# Designing a minibinder against a Porphyromonas PqqD family protein

The target is a PqqD family protein from Porphyromonas.

Target sequence: MIISNLMKLRDDIVIRKVGSEYITVVPSPQGVGYSSVVTLNESAAEVVKTFTGLEFSADLVATFLLNNYDVDTEKAHEDAVALVKLIESSGLISLENH

Starting binder sequence: SKLDDLMEKIWRSVLETEEDELDREFIDKLIDAAEEMLEKAGPNKRKYIIKFLKMLLVFIIEKSKGDLSEEELSERYERAKRQLREEFSNSQ

The two are predicted to dock like this:
Amino acid sequence: MIISNLMKLRDDIVIRKVGSEYITVVPSPQGVGYSSVVTLNESAAEVVKTFTGLEFSADLVATFLLNNYDVDTEKAHEDAVALVKLIESSGLISLENH
Amino acid sequence: SKLDDLMEKIWRSVLETEEDELDREFIDKLIDAAEEMLEKAGPNKRKYIIKFLKMLLVFIIEKSKGDLSEEELSERYERAKRQLREEFSNSQ
Repeated sequence: MIISNLMKLRDDIVIRKVGSEYITVVPSPQGVGYSSVVTLNESAAEVVKTFTGLEFSADLVATFLLNNYDVDTEKAHEDAVALVKLIESSGLISLENH
Repeated sequence: SKLDDLMEKIWRSVLETEEDELDREFIDKLIDAAEEMLEKAGPNKRKYIIKFLKMLLVFIIEKSKGDLSEEELSERYERAKRQLREEFSNSQ
């Protein structure tokens, strides 16, 4: 598998704030029904909103966190890696080939 | 209670809605209802309402796949309701 640090977020992600939580119901890749319910904290929700439909990488997420939150470089990188893993496991990556 | 009656009404509405009508608009209306419940409820009900919404959304996912019979859906609803009540009983 050719590994790229650039991924693309789906362009159909809708996040709703419910109390102190951010919730999205992820549409099925096949377009019929839904695949999962994902809960995000505030900074994760802002990252997803910012990159919806765009290419992104852990570096871009870390830069976003550095610019928008009171974190140092090491923390921003750690949080970015964790968030990218969550995005990948949650079905939020666009299934584009070539 | 009034909250429990409303929750039962909402669950029944999901059960009565056809699989292909469980679309984004339907889901957004349910989330709107949950937000309204949160605004009207006291602080001691917030976790209960949020848990209810999450269980309802998982149930909608299961129903929207079209793989479950009415009996299986009813069983999952009763299991979810029981779990929700047990969680709040243990939090006293």

Every structure and binding outcome here is a prediction from a modeled interface, not a measurement.

## Trial 1: I27L/L53M

Variant I27L/L53M is predicted to have far lower affinity than the starting design, which remains the incumbent. Binder I27, on helix 2, rests against target V25 and Y34, and binder L53, on helix 3, against target V18. The variant cannot be placed reliably on the target. Both replacements stay hydrophobic, so shape may matter at one or both sites.

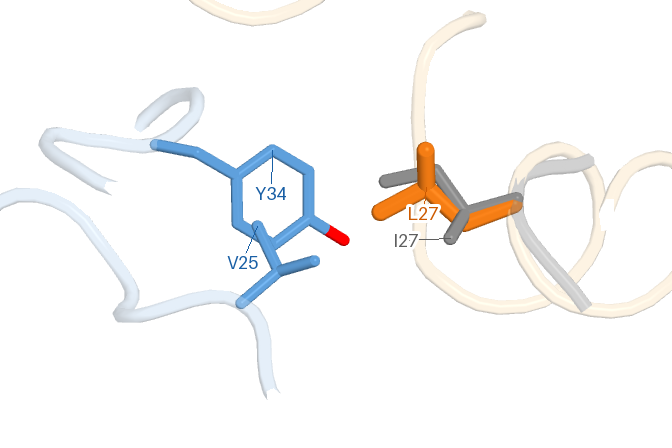
Binder I27L beside target V25 and Y34, with the old side chain gray, the new one orange and target residues blue. Throughout, dashed lines are the polar contacts of just the one model drawn; some don't hold up in repeat predictions, and the text doesn't count them.

## Trial 2: I31L/L57F/I61V

Due to I31L/L57F/I61V, the modeled interaction is severely undermined. Binder L31 adds target V18 and I23 to its R16 contact, and binder F57 adds target I23 to V25 and V37. The shorter V61 keeps target Y34, S35 and S36 but lets go of V37. Elsewhere, binder I27 leaves target V25, binder L53 leaves target V18, and binder K54 loses its salt bridge to target E21. The phenyl ring may be displacing its neighbors.

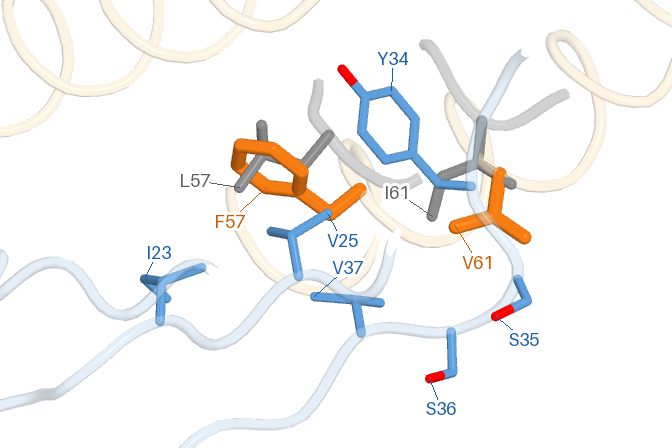
Binder I61V and L57F with target I23, V25 and Y34 through V37.

## Trial 3: L53I/V58P

With L53I/V58P, predicted binding suffers. Binder I53 gives up target V18 and only grazes I23, while binder P58 sits more fully against target V37 than valine does. Binder L57 shifts from target V25 to I23, which binder K54 no longer touches. Proline lacks the amide hydrogen a helix needs, so distortion of helix 3 is plausible, though the lost V18 contact could also contribute.

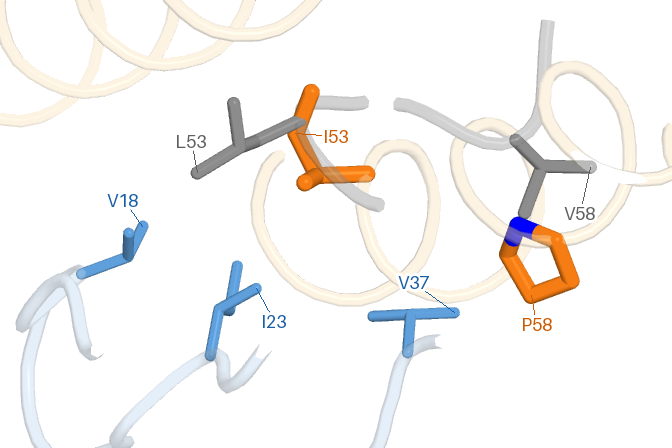
Binder L53I and V58P with target V18, I23 and V37.

## Trial 4: D23F/R46Q/L57Y

Introducing D23F/R46Q/L57Y into the binder sharply decreases its predicted affinity and leaves no dependable model of the complex. In the incumbent, D23 and R46 only skim target Y34 and G19, respectively, whereas binder L57 sits against target V25 and V37. A large, polar-tipped tyrosine on those valines is the likeliest problem, although it is not tested alone.

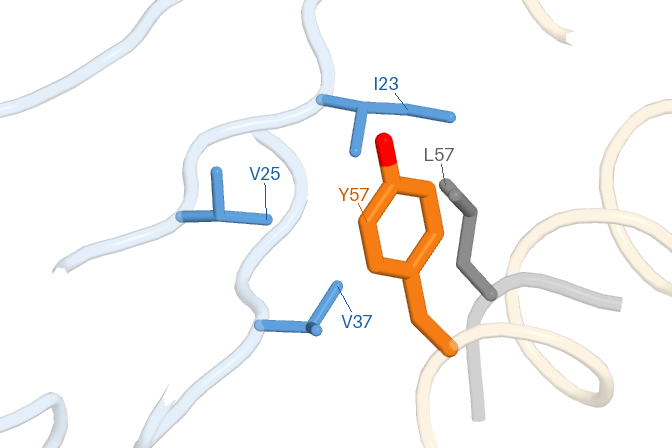
Binder L57Y with target I23, V25 and V37.

## Trial 5: L22N/L38I/I61Q

Variant L22N/L38I/I61Q is computed to bind far more weakly, and its position on the target is uncertain. In the incumbent, loop residue L22 makes a backbone hydrogen bond to target Y34, binder L38 touches target V18, and binder I61 lies along target Y34 through V37. Glutamine's flexible, polar side chain may be a poor substitute across that broad contact.

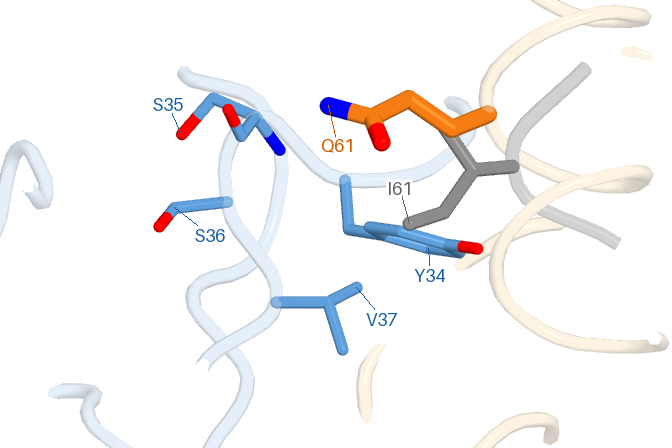
Binder I61Q with target Y34, S35, S36 and V37.

## Trial 6: I60V/K81L

Due to I60V/K81L, the predicted interaction is reinforced, and this variant becomes the incumbent. Neither binder position, 60 on helix 3 or 81 on helix 4, touches the target consistently before or after, and binder I61 loses its contact with target V37. The contacts do not explain the gain, which might arise within the binder's own fold.

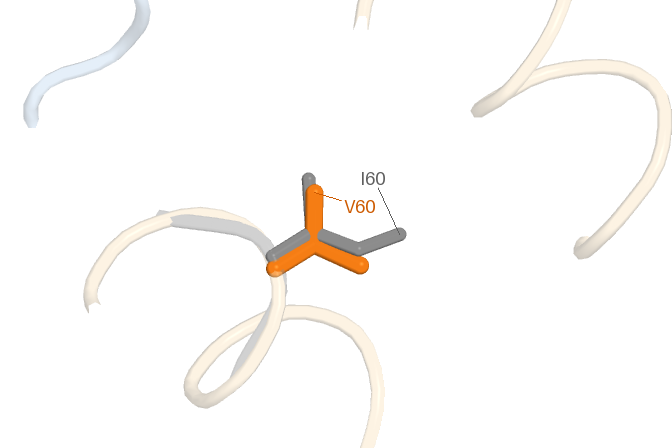
Binder I60V, with no target residue near enough to be drawn.

## Trial 7: I61T/S64L

In the case of I61T/S64L, modeled binding suffers badly. The incumbent's I61 lies against target V25, Y34, S35 and S36, but threonine keeps only Y34. Binder S64 just brushes target Y34, whereas leucine rests on target G33. Binder I27 also loses target V25. The smaller, more polar threonine probably gives up packing that the leucine does not make good.

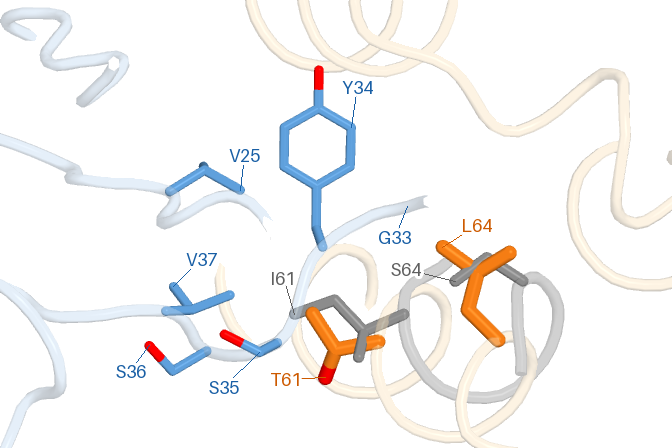
Binder I61T and S64L with target V25 and G33 through V37.

## Trial 8: L53F/K54E/I61V

Introducing L53F/K54E/I61V decreases the binder's expected affinity. Binder K54 pairs with target E21 and lies against target I23 and T39; glutamate instead puts a negative charge beside E21. Binder F53 loses target V18, while binder V61 covers target Y34 through V37. New contacts elsewhere, including binder I31 on target V18, do not compensate. Charge repulsion is a natural explanation, possibly compounded by the loss at 53.

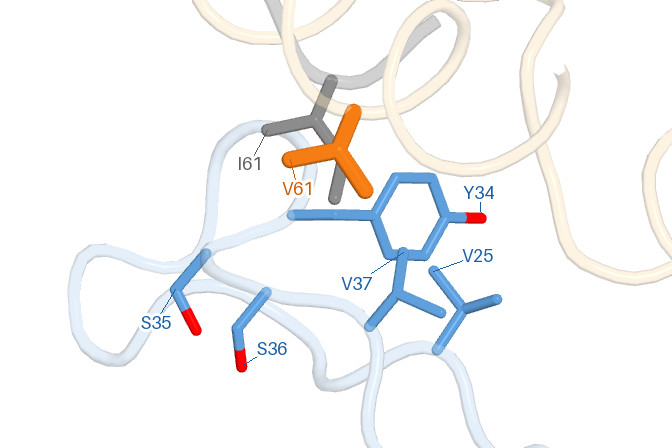
Binder I61V with target V25 and Y34 through V37.

## Trial 9: L38I/I61V

Variant L38I/I61V is predicted to enhance affinity, and both replacements are carried forward. Binder I38 draws back to the edge of target V18, and binder V61 keeps target Y34, S35 and S36 while releasing V25. Meanwhile, binder I50 meets target V18, binder V58 meets target V37, and binder L22 makes a backbone hydrogen bond to target Y34. The helices may be settling into a better fit. Both replacements appear in earlier losing variants, which suggests that their companions caused those losses.

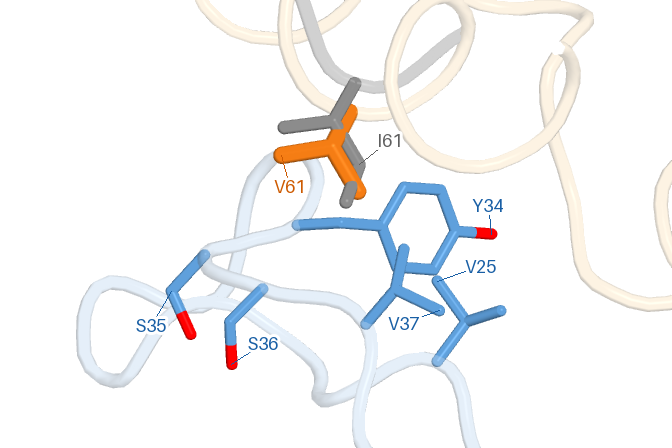
Binder I61V beside target V25, Y34, S35, S36 and V37.

## Trial 10: S64Y/K65N

Due to S64Y/K65N, the computed interaction is undermined. In the new incumbent, S64 touches target G33 and hydrogen-bonds to the backbone of target Y34. Tyrosine spreads over target V32, G33 and Y34 but loses that bond, although binder N65 makes one to the same backbone. Binder R24 trades packing on target V14 for a bond to the backbone of target V25. A small hydroxyl side chain seems to suit this target loop better than wider coverage does.

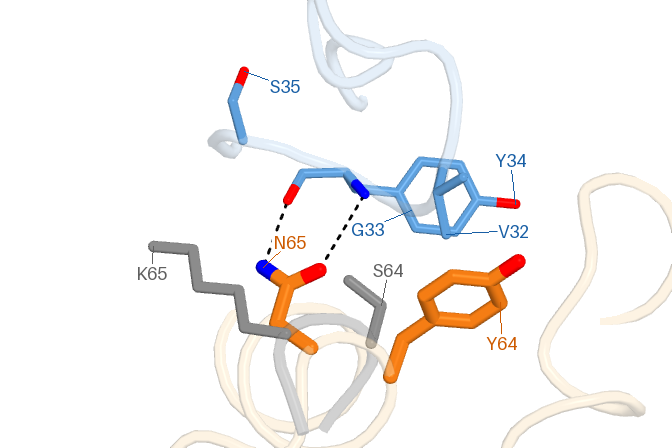
Binder S64Y and K65N with target V32, G33, Y34 and S35.

## Trial 11: L53M/V61L

With L53M/V61L, predicted binding falls steeply. Binder M53 still touches target V18, and binder L61 exchanges target S35 for V37. Binder D28 gains a backbone hydrogen bond to target R16, but binder L22 loses its bond to target Y34, and binder V58 and S64 come off target V37 and G33, respectively. Leucine branches farther from the backbone than valine or isoleucine and may seat helix 3 less well, though methionine could share the blame.

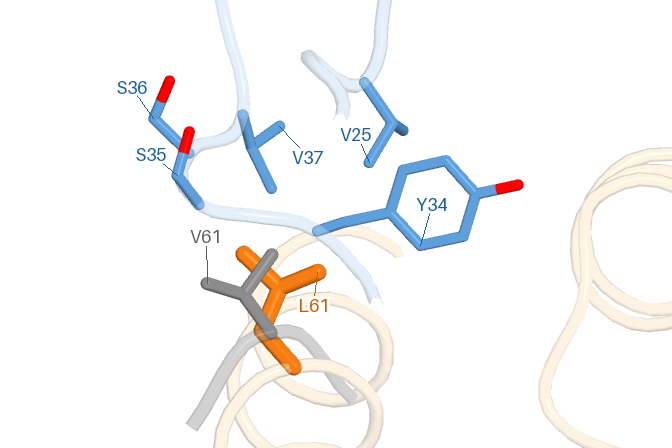
Binder V61L with target V25 and Y34 through V37.

## Trial 12: D32A/L57R/V60M

Introducing D32A/L57R/V60M greatly decreases predicted affinity, and no trustworthy bound arrangement emerges. Alanine cannot make the salt bridge that binder D32 forms with target R16. Arginine brings a charge to the spot where binder L57 meets target V25 and V37, and methionine lengthens binder V60, which now touches target Y34. Any of these could be costly.

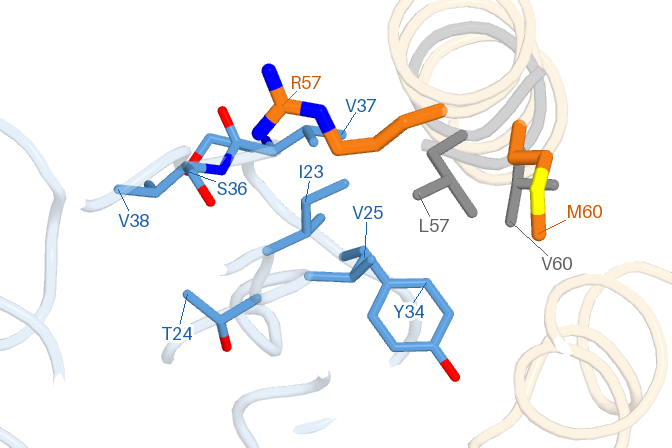
Binder L57R and V60M laid onto the earlier design's pose, near target residues including I23, V25, Y34 and V37.

## Trial 13: L53F/L57F

Variant L53F/L57F is modeled as affinity-lowering. As in earlier trials, binder F53 has no stable partner in place of target V18, and binder F57 reaches target I23 as well as V25 and V37. Binder I31 and I38 gain target V18, but along helix 3, I50, K54 and V58 lose target V18, I23 and V37, respectively. The rings may hold that helix away from the target's strands.

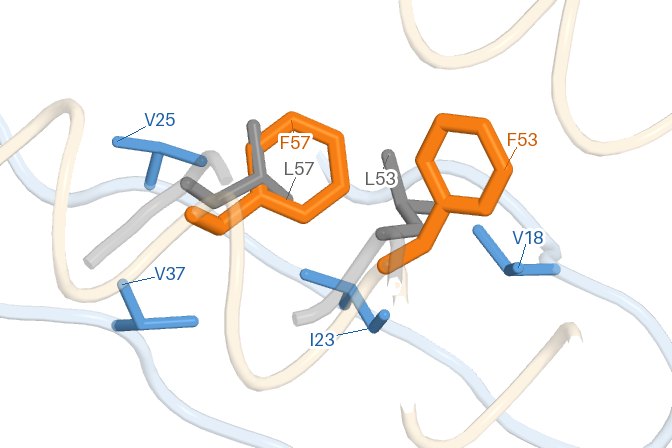
Binder L57F and L53F with target V18, I23, V25 and V37.

## Trial 14: R12Q/I31T/A33G

Under R12Q/I31T/A33G, the predicted interaction is essentially undisturbed, and the incumbent stays. Binder positions 12 and 33 have no lasting target contact in either form, and binder T31 lies against target R16 as isoleucine does. That contact apparently tolerates a smaller, more polar side chain.

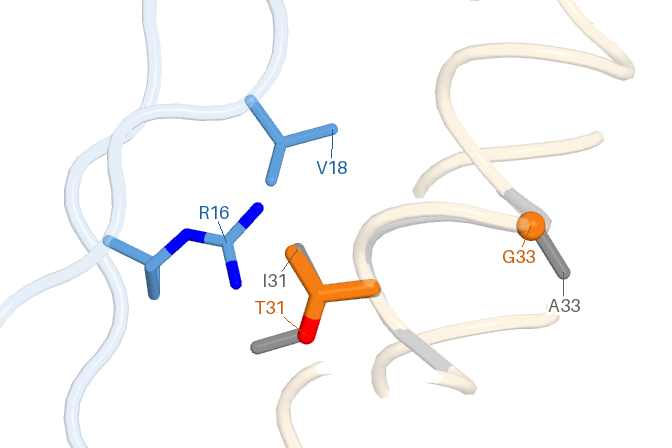
Binder I31T and A33G with target R16 and V18.

## Trial 15: R24Q/K47Q/S89P

With R24Q/K47Q/S89P, computed binding improves, and all three replacements enter the incumbent. Binder Q24 keeps arginine's contact with target V14 and its backbone hydrogen bond to target Y34. Binder positions 47 and 89 make no steady contact before or after. Binder D28 gains a backbone hydrogen bond to target R16. That bond, or less positive charge near R16, may help, but no single replacement can be credited.

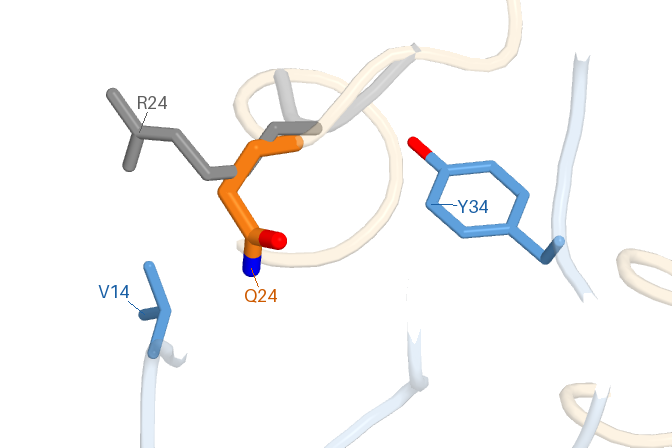
Binder R24Q with target V14 and Y34.

## Trial 16: I50P/S64M

Introducing I50P/S64M strongly decreases modeled affinity. Binder P50 still touches target V18, and binder M64 still touches target G33, but serine's bond to the target Y34 backbone is gone. Binder L22 also loses its bond to Y34, and binder K54 loses both target E21 and I23. Proline may disturb helix 3 a turn before K54, adding to the cost of removing the hydroxyl.

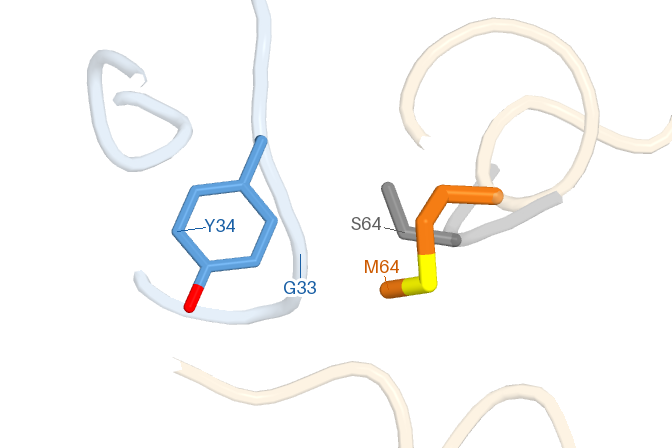
Binder S64M with target G33 and Y34.

## Trial 17: D28V/S64I

Variant D28V/S64I is predicted to have much lower affinity, with no well-defined placement on the target. Binder D28 holds target R16 through a salt bridge and a backbone hydrogen bond, and binder S64 bonds to the target Y34 backbone. Neither new side chain offers a charge or a hydroxyl, so separate polar anchors are probably lost together.

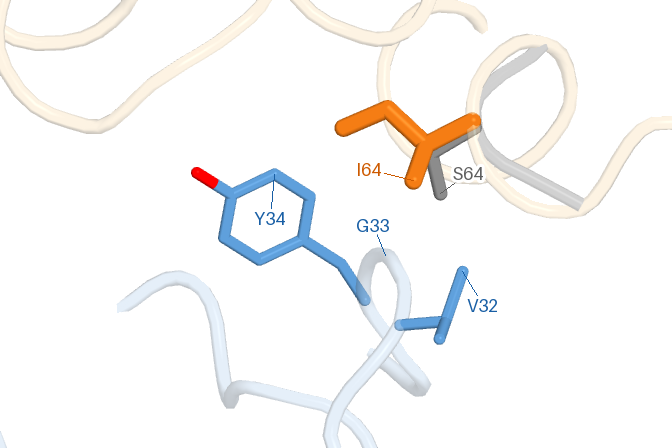
Binder S64I laid onto the earlier design's pose, with target V32, G33 and Y34.

## Trial 18: I31R/L57A/V61A

Due to I31R/L57A/V61A, the expected interaction is heavily undermined, and the complex cannot be modeled with confidence. The alanines remove most of the surface that binder L57 presents to target V25 and V37 and that binder V61 presents to target Y34 through S36. Arginine at binder position 31 may also repel target R16, against which isoleucine rests.

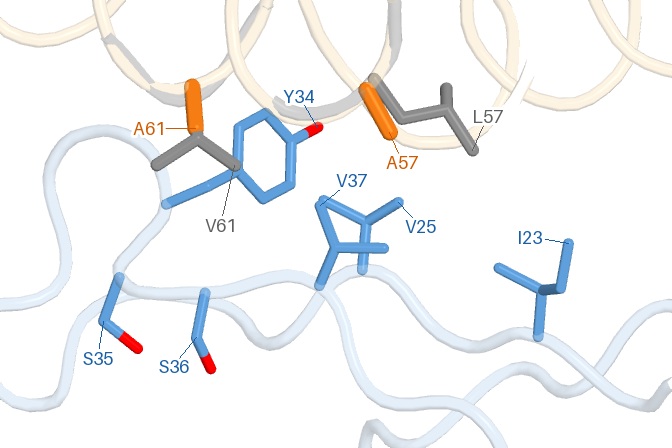
Binder V61A and L57A laid onto the earlier design's pose, with target I23, V25 and Y34 through V37.

## Trial 19: D32Q/I50K

In the case of D32Q/I50K, predicted binding suffers. Binder K50 leaves target V18 and forms a salt bridge with target E21. Binder Q32 loses the salt bridge to target R16, which also loses its bridge to binder E35 and its backbone bond with binder D28. The new ion pair seems insufficient to offset the losses at R16 and V18.

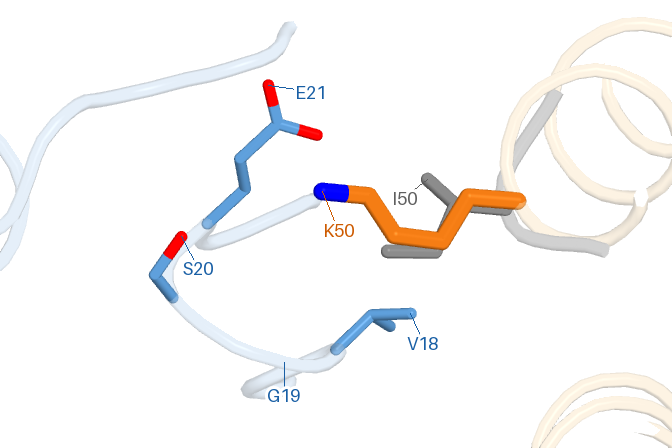
Binder I50K with target V18, G19, S20 and E21.

## The final design: R24Q/L38I/K47Q/I60V/I61V/K81L/S89P

The best design is the incumbent from trial 15, which also carries the replacements from trials 6 and 9. It is predicted to bind far better than the starting design, and its interface is modeled with confidence.

Final binder sequence: SKLDDLMEKIWRSVLETEEDELDQEFIDKLIDAAEEMIEKAGPNKRQYIIKFLKMLLVFVVEKSKGDLSEEELSERYERALRQLREEFPNSQ

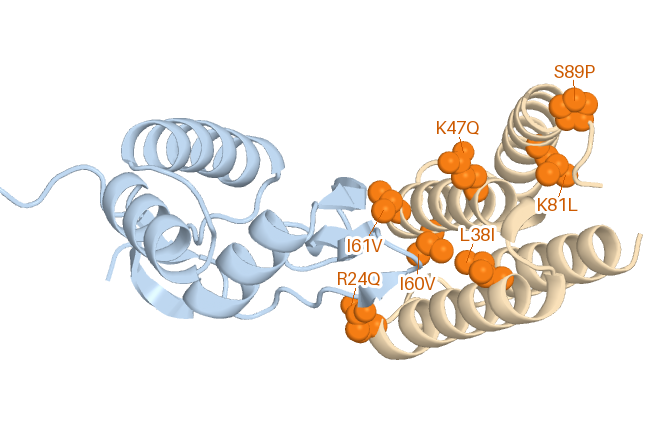
The whole final complex, with the target pale blue, the binder pale orange and side chains that differ from the start as orange spheres.

## What this target wants from a binder

Every trial combines replacements, so preferences at individual positions are inferences. On binder helix 2, the predictions favor acidic side chains at 28, 32 and 35 around target R16, with isoleucine or threonine at 31. Binder I27 covers target V25 and Y34, while binder L22 and Q24 hold Y34 through backbone hydrogen bonds.

On helix 3, they favor medium-sized aliphatic side chains: binder I50 and L53 on target V18, binder L57 on target V25 and V37, and a β-branched hydrophobic residue at 61, valine in the best design, along target Y34 through S36. Polar contacts complete this face, with binder K54 opposite target E21 and a small serine at 64 bonding to the target Y34 backbone.

The predictions disfavor aromatic rings at binder positions 53 and 57, charge or truncation at 57, and polar residues, leucine or alanine at 61. They also disfavor larger residues at 64, an acid at 54, removal of the acids facing target R16, and proline within helix 3. A larger side chain that touches more of the target often comes with lost contacts elsewhere, so the favored residues are those that fit while leaving their neighbors in place.